User: A phenylalanine beside a cysteine, on the last strand of a SPOR domain-containing protein from Pseudomonadota, marks the site I am asking about. The binder is an antibody Fv.

Target: MQLGVRNSAGDAQAAFRDMQRKYSQLAGKPELIRQAEVNGKTIYRVRVGPLAKAEATSLCSELQGAGGQCFVAKN

Starting design: VH: QVQLVQSGAEVKKPGASVKVSCKASGYTFTDHYIHWVRQAPGQGLEWMGYINPIIGFTKYAQNFQDRVTMTRDTSISTAYMELSRLRSDDTAVYYCARLPTYFQDNFDTDYWGQGTTVTVSS VL: DIVMSQSPSSLSASVGDRVTITCKSSQSISGFSPIDSILAWYQQKPGKSPKLLIYWTDIRASGVPDRFSGSGSGTDFTLTISSLQPEDFATYYCQQQGWDTTFGQGTKLEIK

How should I read the mutants?

Advisor: Every structure and binding outcome here is computed, and none is measured. Antibody residues are labelled heavy or light and numbered sequentially along each chain; unlabelled residues are the target's. The starting design, our first running best, has no reliable predicted placement on the target.

User: What is the net effect of heavy F103I, in CDR-H3?

Advisor: No net effect is predicted. The isoleucine rests against target Q69 and makes a backbone hydrogen bond to Q2, but that brings no clear gain, so it is not kept.

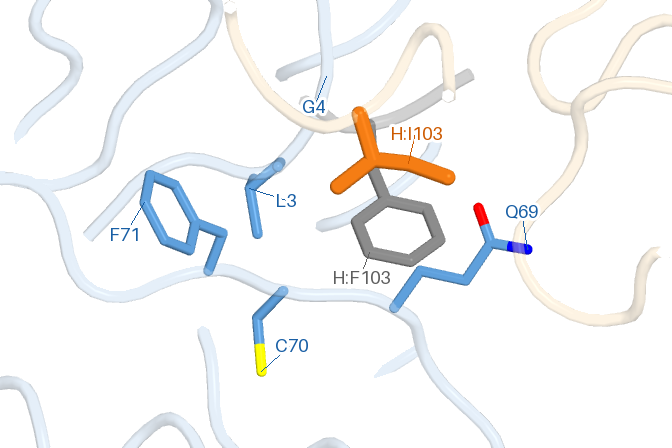
Heavy F103I near target Q69, C70 and F71, with the old side chain gray, the new one orange and target residues blue. Here and below, any dashes link polar atoms that lie close in one sampled model; a bond that most other predictions lack is treated as absent in the text.

User: Tighter or looser after light F32P?

Advisor: Neither, in the prediction. This CDR-L1 proline makes a backbone hydrogen bond to R6, but there are no dependable starting contacts to compare. Phenylalanine stays.

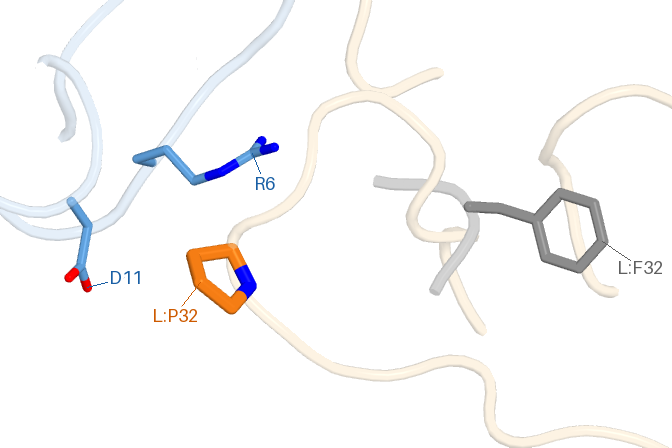
Light F32P near target R6 and D11, with the old binder overlaid on the new pose.

User: Is the heavy D108E mutant a better binder?

Advisor: No, they are predicted to be on par. The longer CDR-H3 acid keeps its charge and leaves the placement uncertain, so it is dropped.

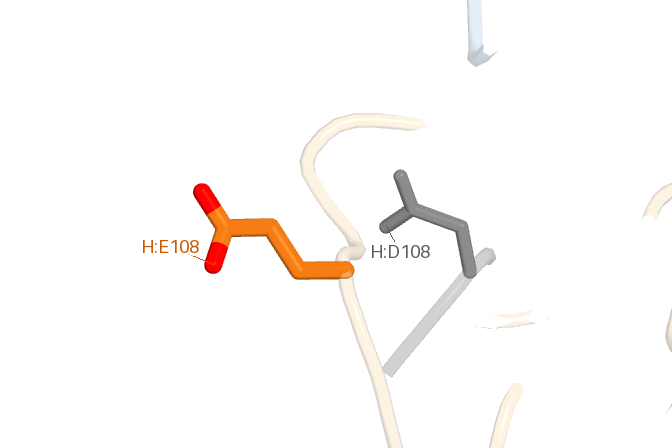
Heavy D108E, with the old binder overlaid and no target residue close enough to draw.

User: What does heavy Q104Y/N106D do to binding overall?

Advisor: It gives a predicted net loss. CDR-H3 gains a ring and a negative charge, but without a settled pose, contacts cannot explain the result, and neither swap can be singled out.

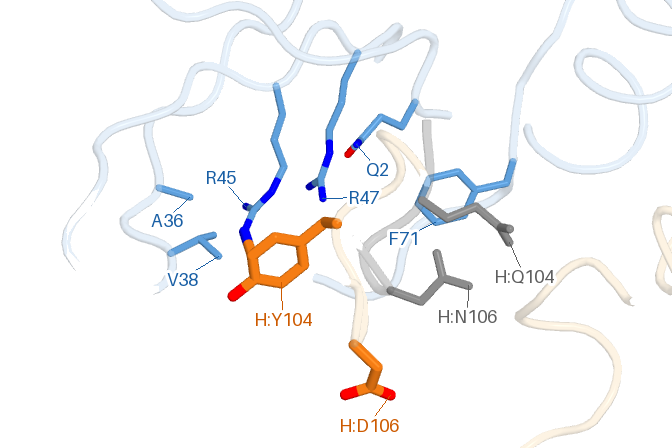
Heavy Q104Y/N106D near target Q2, R45, R47 and F71, with the old binder overlaid.

User: Tighter or looser with heavy Y102E?

Advisor: Looser, as modelled. An acid replaces an aromatic ring in CDR-H3, and neither version docks reliably enough to show why that hurts.

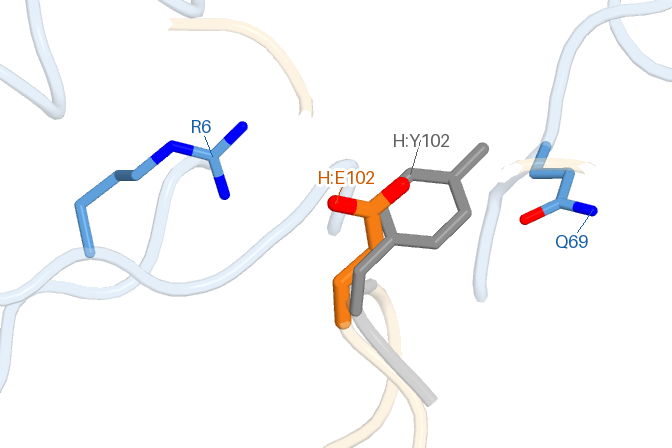
Heavy Y102E near target R6 and Q69.

User: Does light I35P make a better binder?

Advisor: No, a poorer one is predicted. Proline may restrict CDR-L1 awkwardly, though the placement is too uncertain to tell. The starting design remains the running best.

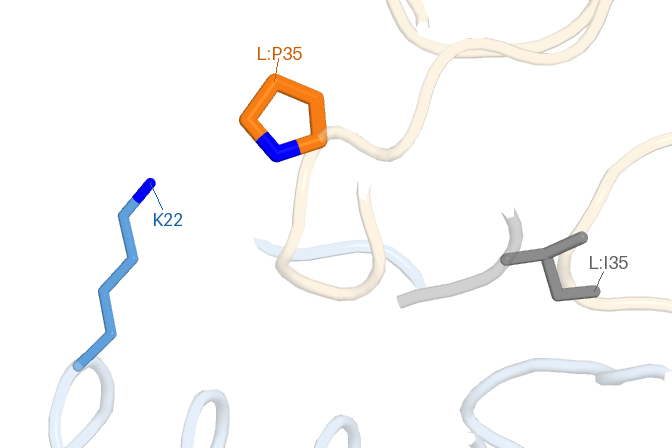
Light I35P near target K22, with the old binder overlaid.

User: What is the net effect of heavy N52D/F103L?

Advisor: A predicted net gain, making this the running best. The antibody now has a defined pose. Heavy D52, in CDR-H2, hydrogen-bonds to Q64 on a target helix. Heavy L103 makes a backbone hydrogen bond to Q2 and nestles against L3, Q69, C70 and F71. Aspartate plausibly suits the glutamine amide, and leucine the largely nonpolar patch, but the swaps arrive together and share the credit.

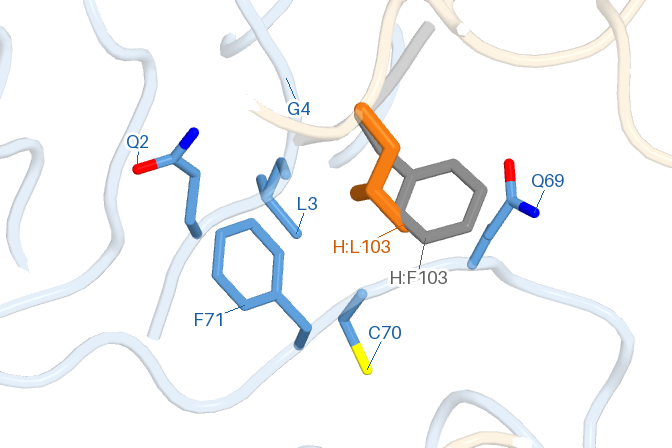
Heavy F103L among target Q2, L3, Q69, C70 and F71.

User: Tighter or looser after heavy Y50F?

Advisor: Tighter, by prediction, and it is carried forward. The CDR-H2 tyrosine only grazes Q69, and phenylalanine has no lasting target contact. Elsewhere, heavy F107 gains contact with V5 and light W99 with Q64, so removing the hydroxyl may help indirectly by letting neighbours settle.

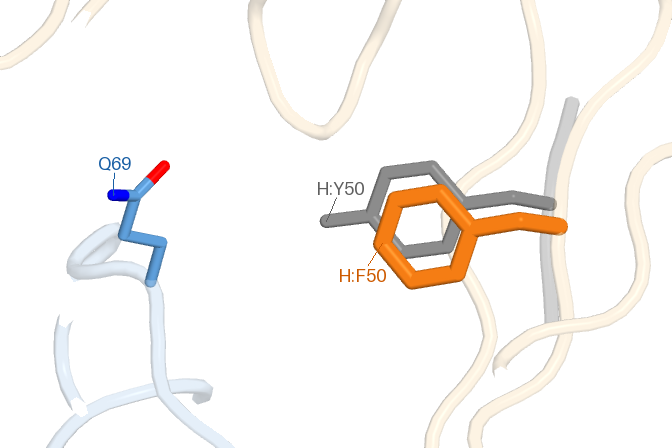
Heavy Y50F near target Q69.

User: Is heavy L103F/light I35P better than the running best?

Advisor: No, it is expected to bind more poorly. Heavy F103 keeps leucine's contacts except L3. Light position 35 goes from no stable contact to brushing K22 and Q69, and light W99 picks up G67. Either losing L3 or stiffening CDR-L1 could be responsible.

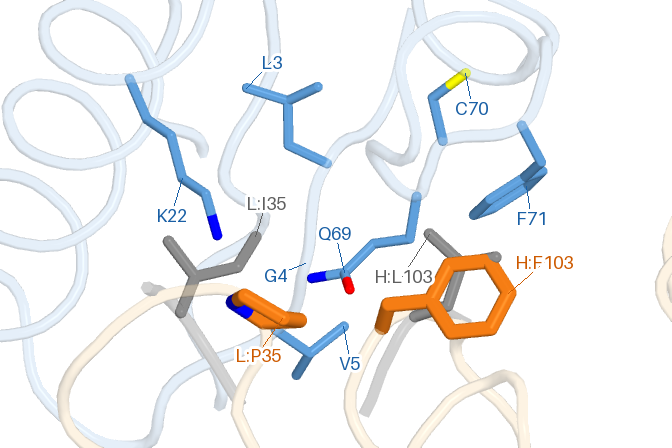
Heavy L103F/light I35P near target L3, K22, Q69, C70 and F71.

User: What is the net result of heavy F57Q/light W99Q?

Advisor: A large predicted loss. Heavy position 57 touches Q64 either way. In CDR-L3, light W99 lies against Q64, G68 and Q69, whereas glutamine only skims G67, G68 and Q69. Heavy I55 also shifts from C60 to T57. A broad ring probably covers this glycine-rich loop better, though the pair does not isolate that effect.

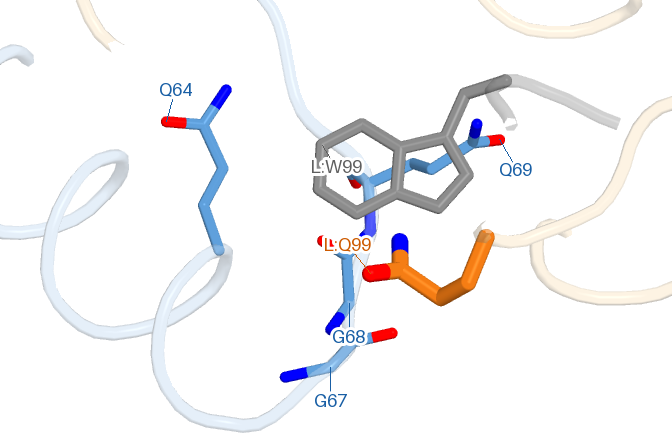
Light W99Q near target Q64, G67, G68 and Q69, with the old binder overlaid.

User: Tighter or looser with heavy D105E?

Advisor: Much looser, as computed. The CDR-H3 aspartate touches V38 and forms a salt bridge with R45. Glutamate bridges both R45 and R47 but leaves V38, while heavy I54 loses V72. The extra length may displace the binder enough to outweigh the added charge pairing.

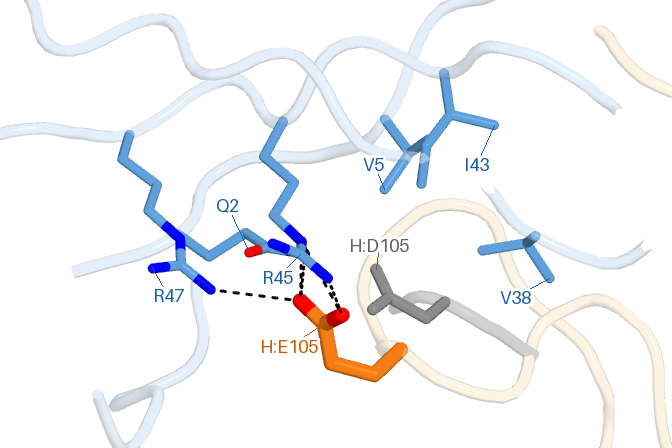
Heavy D105E near target V38, R45 and R47.

User: Is the heavy I55T mutant a better binder?

Advisor: No, the predictions put them level, so isoleucine stays. It leans on C60 and S61 in the helix, while threonine touches and hydrogen-bonds to Q64, and light W99 gains G67. The new contacts seem to offset the lost packing.

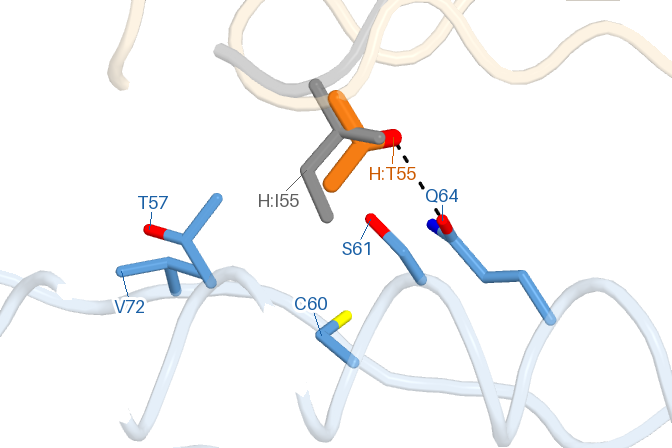
Heavy I55T near target C60, S61 and Q64.

User: What net effect does light I35G have?

Advisor: None is predicted, and it is not kept. Neither residue holds a persistent target contact here, which may be why removing the side chain matters little.

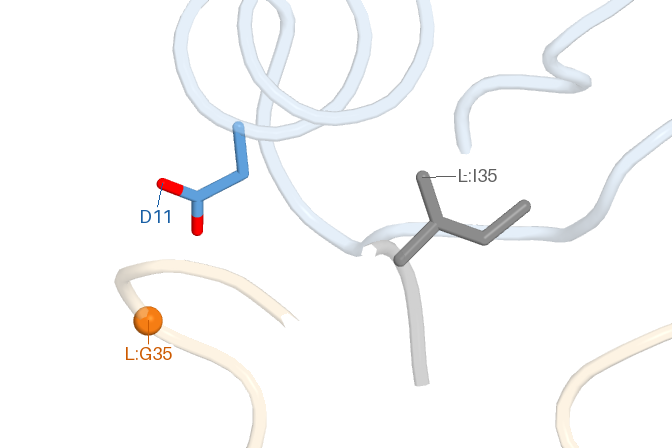
Light I35G near target D11, with the old binder overlaid.

User: Tighter or looser after heavy D52T?

Advisor: Far looser, in the prediction. Aspartate hydrogen-bonds to Q64, whereas with threonine the antibody has no trustworthy placement. A neutral, branched side chain apparently cannot replace the carboxylate, suggesting that heavy D52 helps anchor the pose.

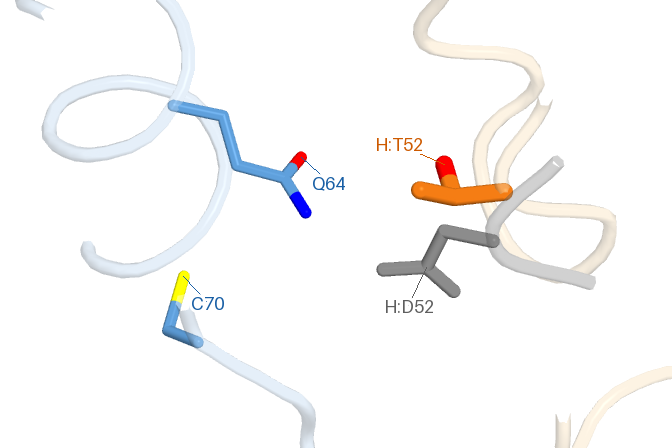
Heavy D52T near target Q64 and C70.

User: Does light W99K give a better binder?

Advisor: No, a far poorer one is predicted. Tryptophan's packing on Q64, G68 and Q69 gives way to a positive charge near target K22. Light G98 gains a backbone hydrogen bond to Q69, but heavy I54, heavy I55 and heavy F107 lose V72, C60 and V5 respectively. Both repulsion and the missing ring probably contribute.

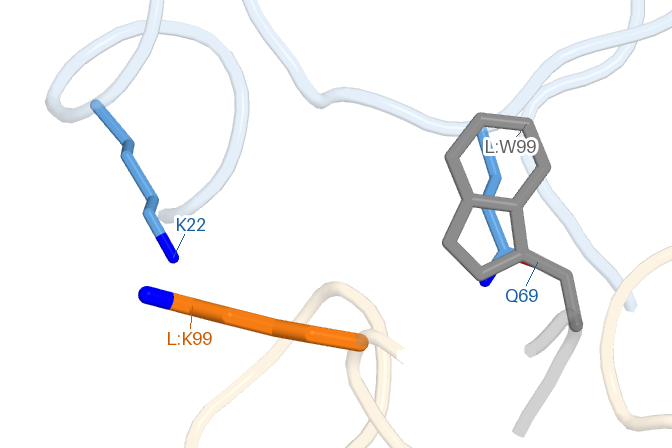
Light W99K near target K22 and Q69, with the old binder overlaid.

User: What is the net effect of heavy Y102E on the current running best?

Advisor: A predicted net gain, and it becomes the running best. Glutamate keeps tyrosine's backbone-to-backbone hydrogen bond with V5, adding a salt bridge to R6 and contact with Q69. The same swap hurts the starting design, so the charge probably pays only once the rest of the interface holds it near R6.

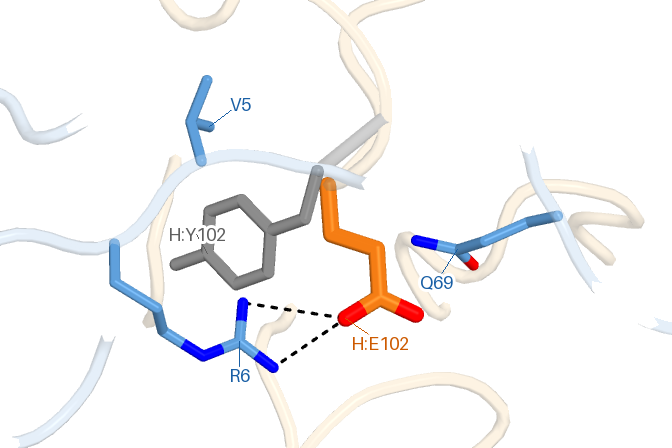
Heavy Y102E near target V5, R6 and Q69.

User: On that background, tighter or looser with heavy D105E?

Advisor: Looser, as modelled, so aspartate stays. Both acids hydrogen-bond to Q2 and pair with R45, and glutamate even adds packing on V38 and I43. These contacts do not explain the loss, but the shorter acid wins in both backgrounds.

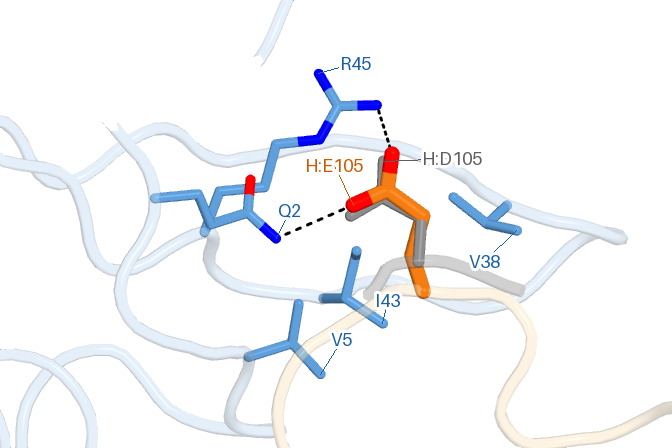
Heavy D105E near target Q2, V38, I43 and R45.

User: Which design is best overall?

Advisor: Heavy Y50F/N52D/Y102E/F103L, with the light chain unchanged. It is predicted to bind far better than the start, through a confidently modelled interface.

Final design: VH: QVQLVQSGAEVKKPGASVKVSCKASGYTFTDHYIHWVRQAPGQGLEWMGFIDPIIGFTKYAQNFQDRVTMTRDTSISTAYMELSRLRSDDTAVYYCARLPTELQDNFDTDYWGQGTTVTVSS VL: DIVMSQSPSSLSASVGDRVTITCKSSQSISGFSPIDSILAWYQQKPGKSPKLLIYWTDIRASGVPDRFSGSGSGTDFTLTISSLQPEDFATYYCQQQGWDTTFGQGTKLEIK

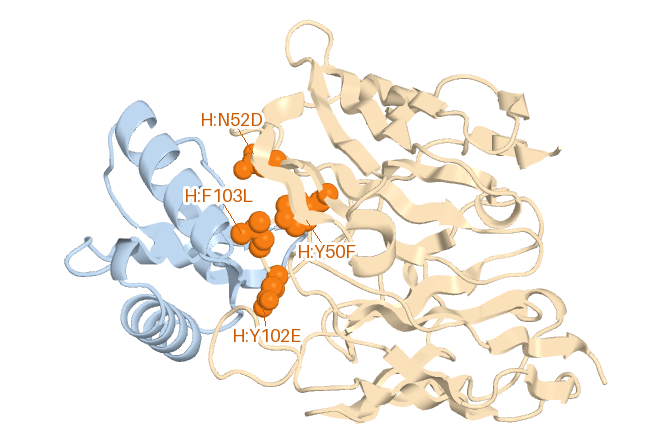
The final complex, with the target pale blue, the binder pale orange and side chains that differ from the start as orange spheres.

User: What does this target want from a binder?

Advisor: The predictions favor well-placed acids: heavy D52 for Q64, heavy E102 for R6, and the short heavy D105 for R45. They also favor CDR-H3 backbone hydrogen bonds to Q2 and V5, with heavy L103 against L3 and F71, and phenylalanine over tyrosine at heavy position 50.

Nonpolar side chains surround these. Light W99 covers Q64, G68 and Q69; light F32 lies against L3, A15, M19 and V46; heavy F107 and light W56 meet I43; and heavy I54 and heavy I55 reach V72 and C60. Threonine at heavy 55 and glycine at light 35 appear tolerated.

The predictions argue against threonine at heavy 52, a longer acid at heavy 105, proline at light 35, and giving up the ring at light 99, particularly for a positive charge beside K22.